Interviewer: The target is a type II toxin-antitoxin system HicA family toxin from Mucilaginibacter.

Target sequence: MLTLTTHTLEKLEMLLKTSGYRVRYEKGNFKTGACLLQSSKMIVVNKFSNLESRIQSLVELLRELEIDHKQLDEKQIAFLHQLKQTNLQL

Starting minibinder: GYEVSVEVEDLEGEEEVNVSVDGEEILVIVQFEADGEFFEILILVNLEEGSESVEAQSFDKDDKVEIESSEFEENSAEADIRVDDVKVHLEVR

Structure prediction before any mutation:
């Protein structure tokens, strides 16, 4: 189970960055939490979204992405497996 | 810096455009309403010599997004992006 903290968000961001994705926070009056540009390996997150929404959006992306484990350390691999097997606690 | 122009064809109302420039990468977020649906489109233009590209996606993965055309000149780009039945025209120079 995931706790909804800034530490959890930082772990999600680091997992994505280690996997070769760039995470950017952009301002805008958009309602959806995050968008993936697959070829550019860029993820754009709504700068004004709250912590819960950010965590949920990044978890959903990580569950759908095919991430190469070769670049990840053991803690990150365990975290990724946890994400794929755990429902979010709101 | 770069100047960005966005036109959404046959739009009743106004689109909202947000632009962020980082070196030769121009990130454009376009928001508009068409046919009772709200669209949020992310467009990345890369003008780095030898790596020129345009990529676009909707924040809503159920929307169909396609680059219909793109053209690159020195320090400029032009692209037509199809979002479902709506055309978005982008110019960067």
């Amino acid at each position: 189970m995931l706790t909804l903290t800034t530490h959890t968000l930082e772990k999600l961001e680091m997992l994505l960055k280690t996997s070769g994705y760039r995470v950017r926070y952009e301002k805008g009056n958009f309602k959806t939490g995050a968008c993936l540009l697959q070829s550019s390996k860029m993820i754009v997150v709504n700068k004004f979204s709250n912590l819960e929404s950010r965590i949920q959006s990044l978890v959903e992306l990580l569950r759908e992405l095919e991430i190469d484990h070769k670049q990840l350390d053991e803690k990150q691999i365990a975290f990724l497996h946890q994400l794929k097997q755990t429902n979010l606690q709101l | 810096g770069y100047e960005v122009s966005v036109e959404v064809e046959d739009l009743e109302g106004e689109e909202e455009v947000n632009v962020s420039v980082d070196g030769e990468e121009i990130l454009v977020i376009v928001q508009f309403e068409a046919d009772g649906e709200f669209f949020e489109i992310l467009i990345l233009v890369n003008l780095e010599e030898g790596s020129e590209s345009v990529e676009a996606q909707s924040f809503d993965k159920d929307d169909k997004v396609e680059i219909e055309s793109s053209e690159f000149e020195e320090n400029s780009a032009e692209a037509d992006i199809r979002v479902d039945d709506v055309k978005v025209h982008l110019e960067v120079r």

Designer: All structures and binding effects here are computed, and would need confirming by experiment.

Interviewer: Does the binder replacement Q57L make the association less stable?

Designer: Yes, it is predicted to be far less stable. Leucine keeps glutamine's contact with target C35 and adds target L37, but binder E40 loses target K31 and binder L42 loses C35. Position 57 may need a polar side chain.

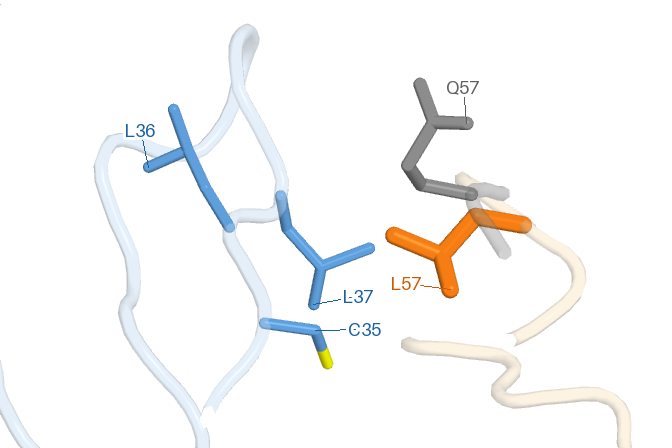
Q57L, with the old side chain in gray, the new one in orange, and target C35, L36 and L37 in blue. Here and below, any dashes link polar atoms that lie close in one sampled model; the text goes by what most predictions agree on, which may be fewer bonds.

Interviewer: Does F59L reduce binding?

Designer: Yes, predicted binding falls. From a binder loop, phenylalanine lies against target F30, T32, A34 and C35. Leucine reaches only F30 and C35, suggesting that this patch needs the broad ring.

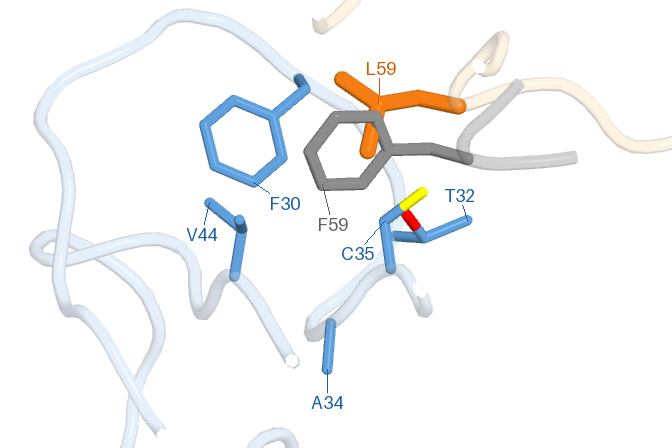
F59L beside target F30, T32, A34 and C35.

Interviewer: How should A56I rank against the best design so far?

Designer: Far below it in predicted binding. Alanine, on the binder's fifth strand, only grazes target L37, and with isoleucine the binder cannot be placed reliably. Bulk may be the trouble, though there are no contacts to confirm that.

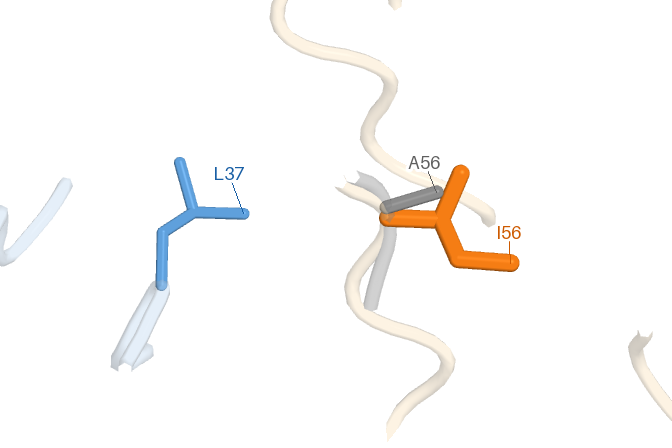
A56I beside target L37.

Interviewer: My colleague thinks L42F binds more poorly. Is that so?

Designer: Yes, the prediction agrees. Leucine, on the fourth strand, rests against target C35, L37 and V44. Phenylalanine trades L37 for target F30, while binder F59 loses target F30 and A34. The two binder rings may compete for space.

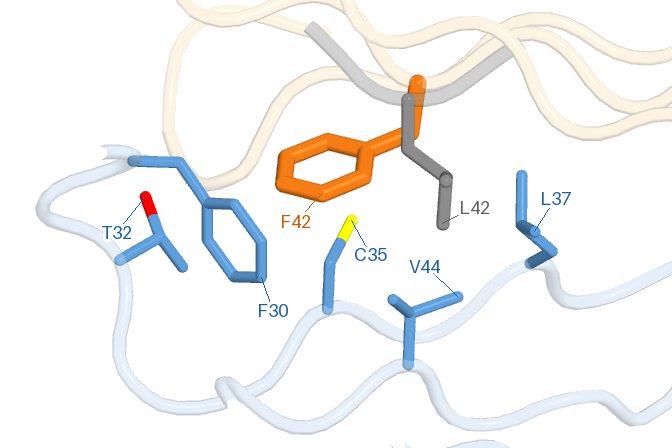
L42F among target F30, C35, L37 and V44.

Interviewer: Does E40K destabilize the association?

Designer: Yes, the modelled association is less stable. This fourth-strand glutamate touches target F30 and K31 and hydrogen-bonds to K31's backbone and to target T32. Lysine keeps only the F30 contact and the K31 backbone bond. A positive charge beside K31 is plausibly unfavorable.

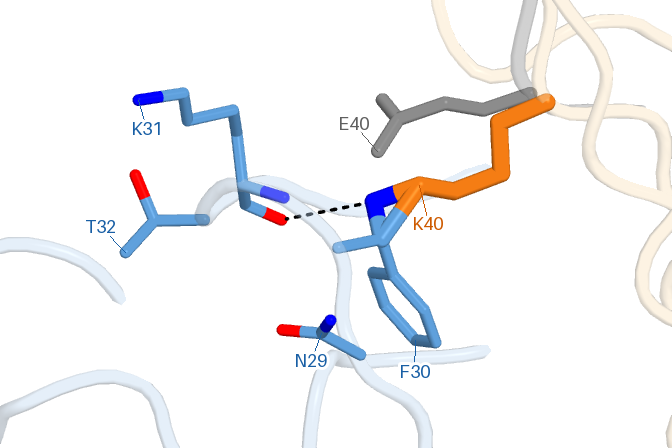
E40K beside target F30, K31 and T32.

Interviewer: Do E16G and Q57E together reduce binding?

Designer: No, predicted binding holds, and the starting design stays. Glycine gives up a faint second-strand contact with target N29, while glutamate at 57 still touches target C35. Both may be tolerated, although their effects could cancel.

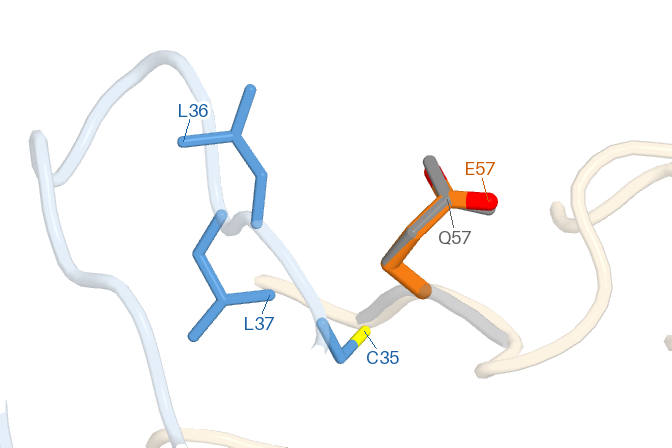
Q57E beside target C35, L36 and L37.

Interviewer: Where does E16S rank?

Designer: Level with the best design so far in computed binding. Serine makes no lasting target contact, so glutamate's brush with target N29 seems dispensable.

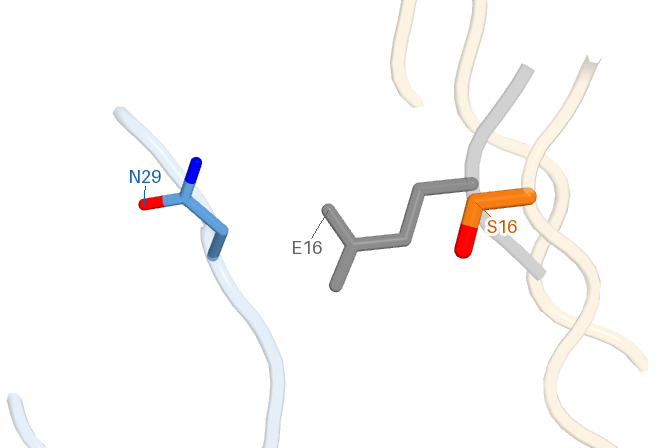
E16S with target N29.

Interviewer: Is my colleague right to expect weaker binding from E55L?

Designer: Yes, it is predicted to be much weaker. Glutamate, on the fifth strand, touches target L37 and hydrogen-bonds to the backbone of target Q38, S39 and S40, plus S40's side chain. Leucine cannot form those bonds and merely skims S39 and S40. New polar contacts elsewhere apparently fail to compensate.

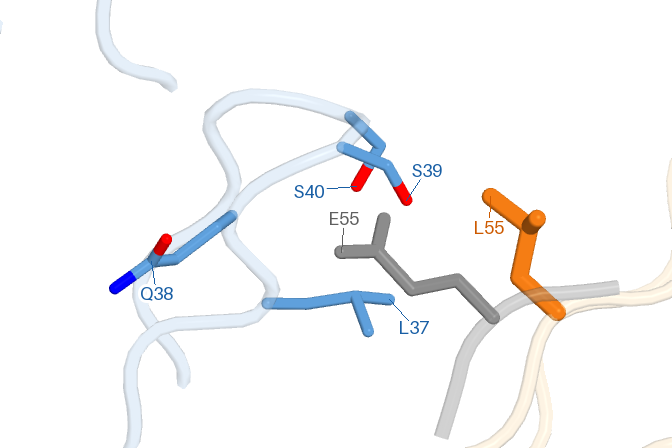
E55L beside target L37, Q38, S39 and S40.

Interviewer: Does A56M make the complex less stable?

Designer: Yes, its computed stability drops. Methionine grazes target L37 just as alanine does, while binder E40, L42 and F59 lose their packing against target K31, L37 and A34, respectively. As with isoleucine, extra bulk may disturb the fit.

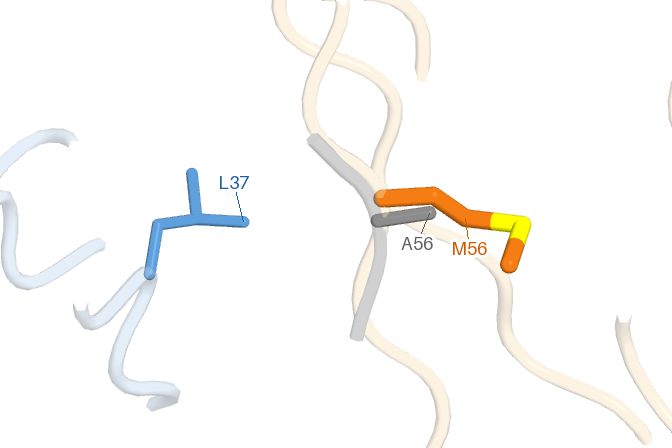
A56M beside target L37.

Interviewer: Does K61R weaken binding?

Designer: No, binding is expected to hold. Either residue forms a salt bridge from this binder loop to target E64, so they appear interchangeable. Lysine stays.

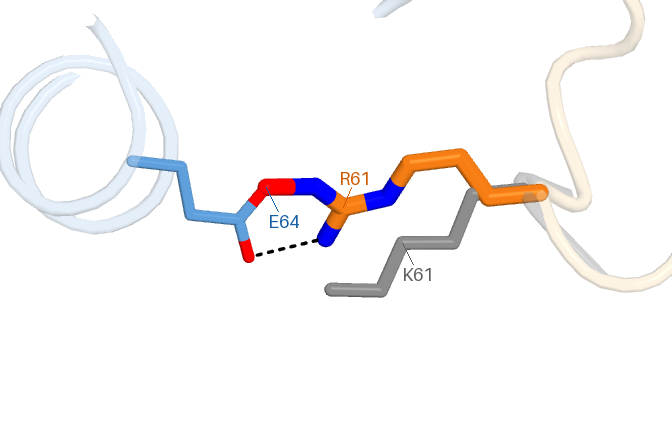
K61R with target E64.

Interviewer: How does the variant with E40G and E55M rank?

Designer: Far below the best design so far in predicted binding. Glycine lets go of target F30, K31 and T32, and methionine loses the hydrogen bonds to target Q38, S39 and S40. The latter echoes E55L, but this variant cannot divide the blame.

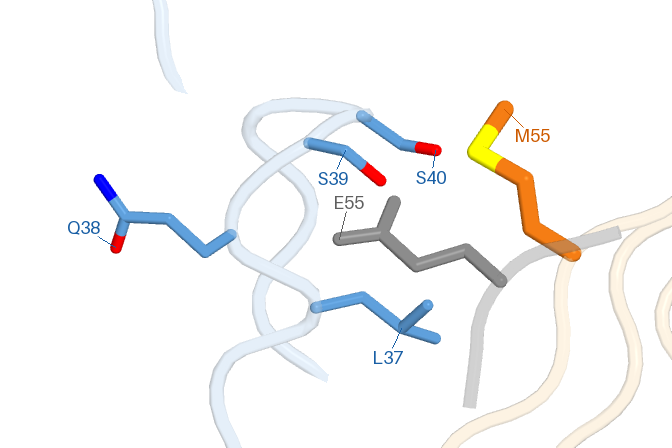
E55M beside target L37, Q38, S39 and S40.

Interviewer: My colleague suspects F59V binds more poorly. Do you agree?

Designer: Yes, that is the prediction. Valine keeps target F30, T32 and C35 but misses A34, and binder L42 loses target L37. Like leucine, it seems an incomplete substitute for the ring.

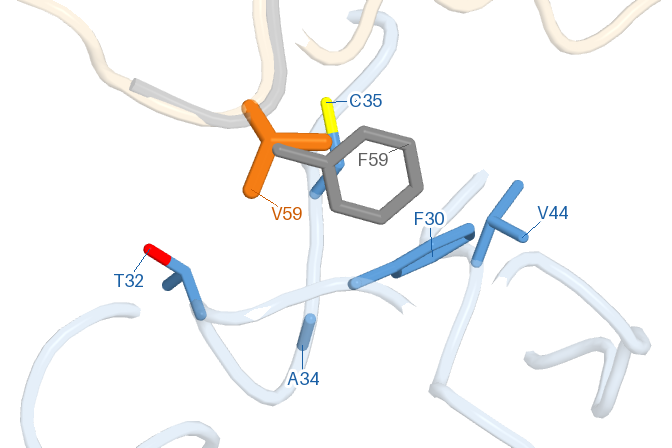
F59V beside target F30, T32, A34 and C35.

Interviewer: Do E55V and A56G together make the association less stable?

Designer: Yes, far less stable by prediction, with no dependable binding arrangement. Valine cannot reproduce glutamate's hydrogen bonds to target Q38, S39 and S40, and glycine may loosen the strand. Either could contribute.

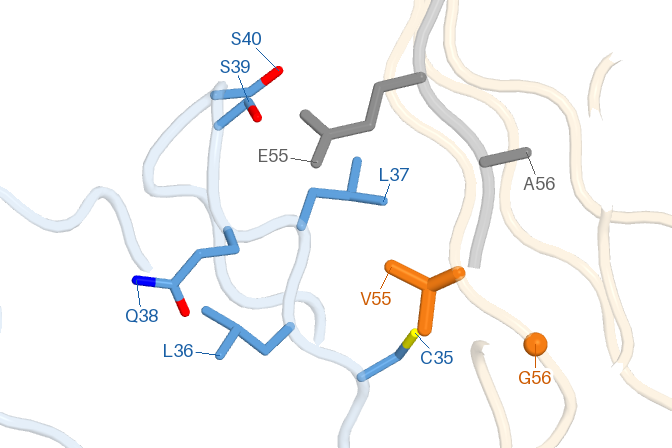
E55V and A56G laid onto the earlier design's pose, with target C35 through S40.

Interviewer: Does Q57N reduce binding?

Designer: No, it increases predicted binding, making this the best design so far. Asparagine keeps the contact with target C35 and adds a hydrogen bond to the backbone of target L36, although binder E40 stops packing against target K31. The shorter amide seems better placed for that backbone. Glutamine reaches it too in the E55L and E40G/E55M variants, but here the bond coexists with those of binder E55.

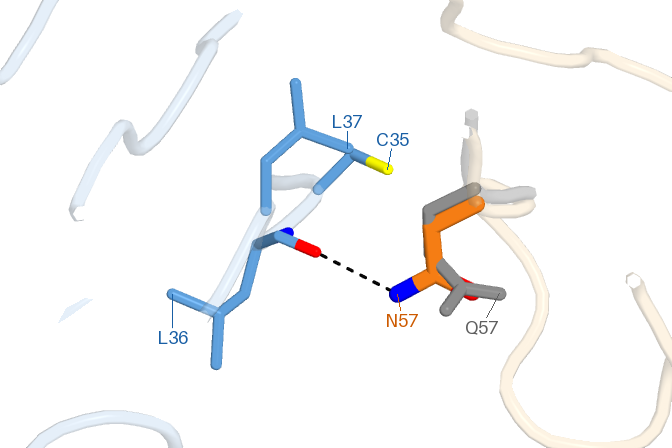
Q57N beside target C35, L36 and L37.

Interviewer: With Q57N carried forward, how does adding E40D and S76G rank?

Designer: Higher in predicted binding, so both are kept. Aspartate gives up the hydrogen bonds to target T32, retains target F30 and the bond to target K31's backbone, and restores packing against K31. Binder I29 gains target E26, and binder F59 gains target K31 and V44. Position 76, on the seventh strand, has no persistent target contact before or after. A shorter acid may let the surfaces settle closer, but neither replacement is tested alone.

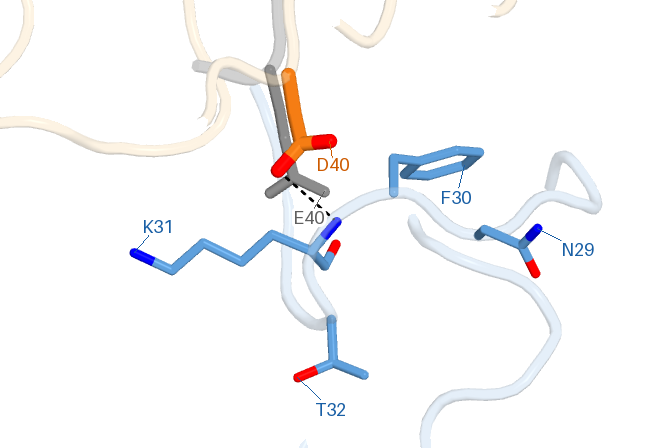
E40D beside target N29, F30, K31 and T32.

Interviewer: My colleague expects L42I to weaken that design's binding. Is that true?

Designer: Yes, modelled binding is weaker. Isoleucine still touches target C35, L37 and V44, so the local contacts do not explain it. Binder K61 loses its salt bridge to target E64, perhaps because different branching shifts the fit.

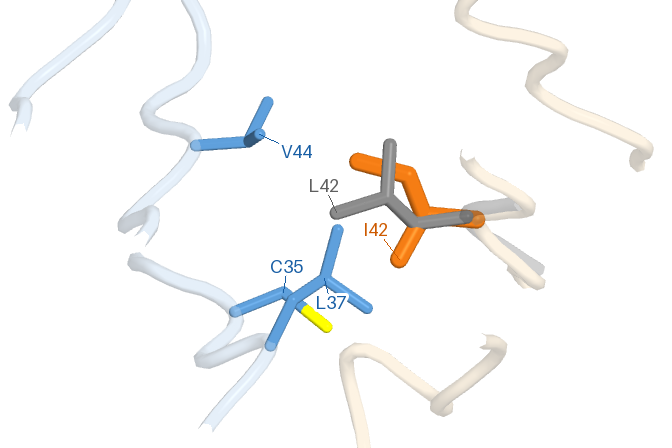
L42I among target C35, L37 and V44.

Interviewer: Does F59L, now added to the best design so far, make the association less stable?

Designer: Yes, the predicted loss is large. Leucine keeps target F30 and C35 but loses K31, A34 and V44, while its backbone gains a hydrogen bond to target T32. Binder Q31 and D40 also lose packing against target F30 and K31, respectively. The ring reaches more of the target in this design, which may be why replacing it costs more than before.

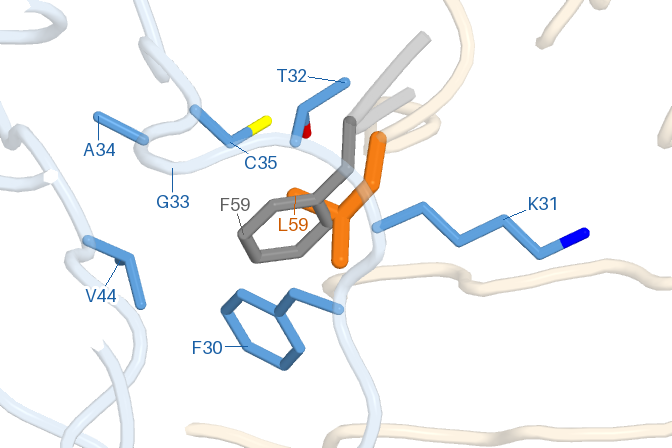
F59L among target F30, K31, T32, A34, C35 and V44.

Interviewer: Which design is best overall?

Designer: The one carrying E40D, Q57N and S76G. It is predicted to bind far better than the start, and its interface is modelled with confidence.

Final sequence: GYEVSVEVEDLEGEEEVNVSVDGEEILVIVQFEADGEFFDILILVNLEEGSESVEANSFDKDDKVEIESSEFEENGAEADIRVDDVKVHLEVR

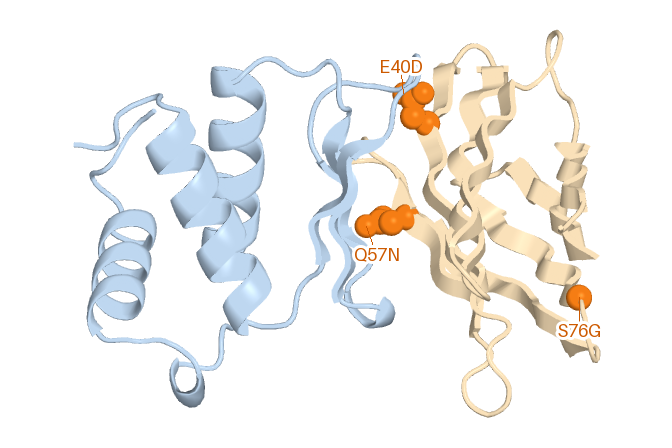
The final complex, with the target in pale blue, the binder in pale orange, and side chains that differ from the start as orange spheres.

Interviewer: What does this target want from a binder?

Designer: The predictions favor a hydrophobic center bordered by polar groups that bond to the target's backbone. In the center, binder F59 spreads an aromatic ring across target F30, A34, C35 and V44, and binder L42 fits against target C35, L37 and V44. Binder L27, I29 and L44 extend that packing, though they are not varied.

At the border, the predictions favor glutamate at binder position 55 for target Q38 through S40, asparagine at 57 for target L36, and an acid at 40 beside target K31, with aspartate supported only alongside S76G. Lysine or arginine at 61 pairs with target E64. Binder E25 and D60 form further salt bridges to target R22 and K31, whose importance is untested.

On the binder, the predictions argue against hydrophobic replacements at 55, leucine at 57, lysine at 40, bulk at 56, smaller aliphatic side chains at 59, and exchanging L42 for phenylalanine or even isoleucine.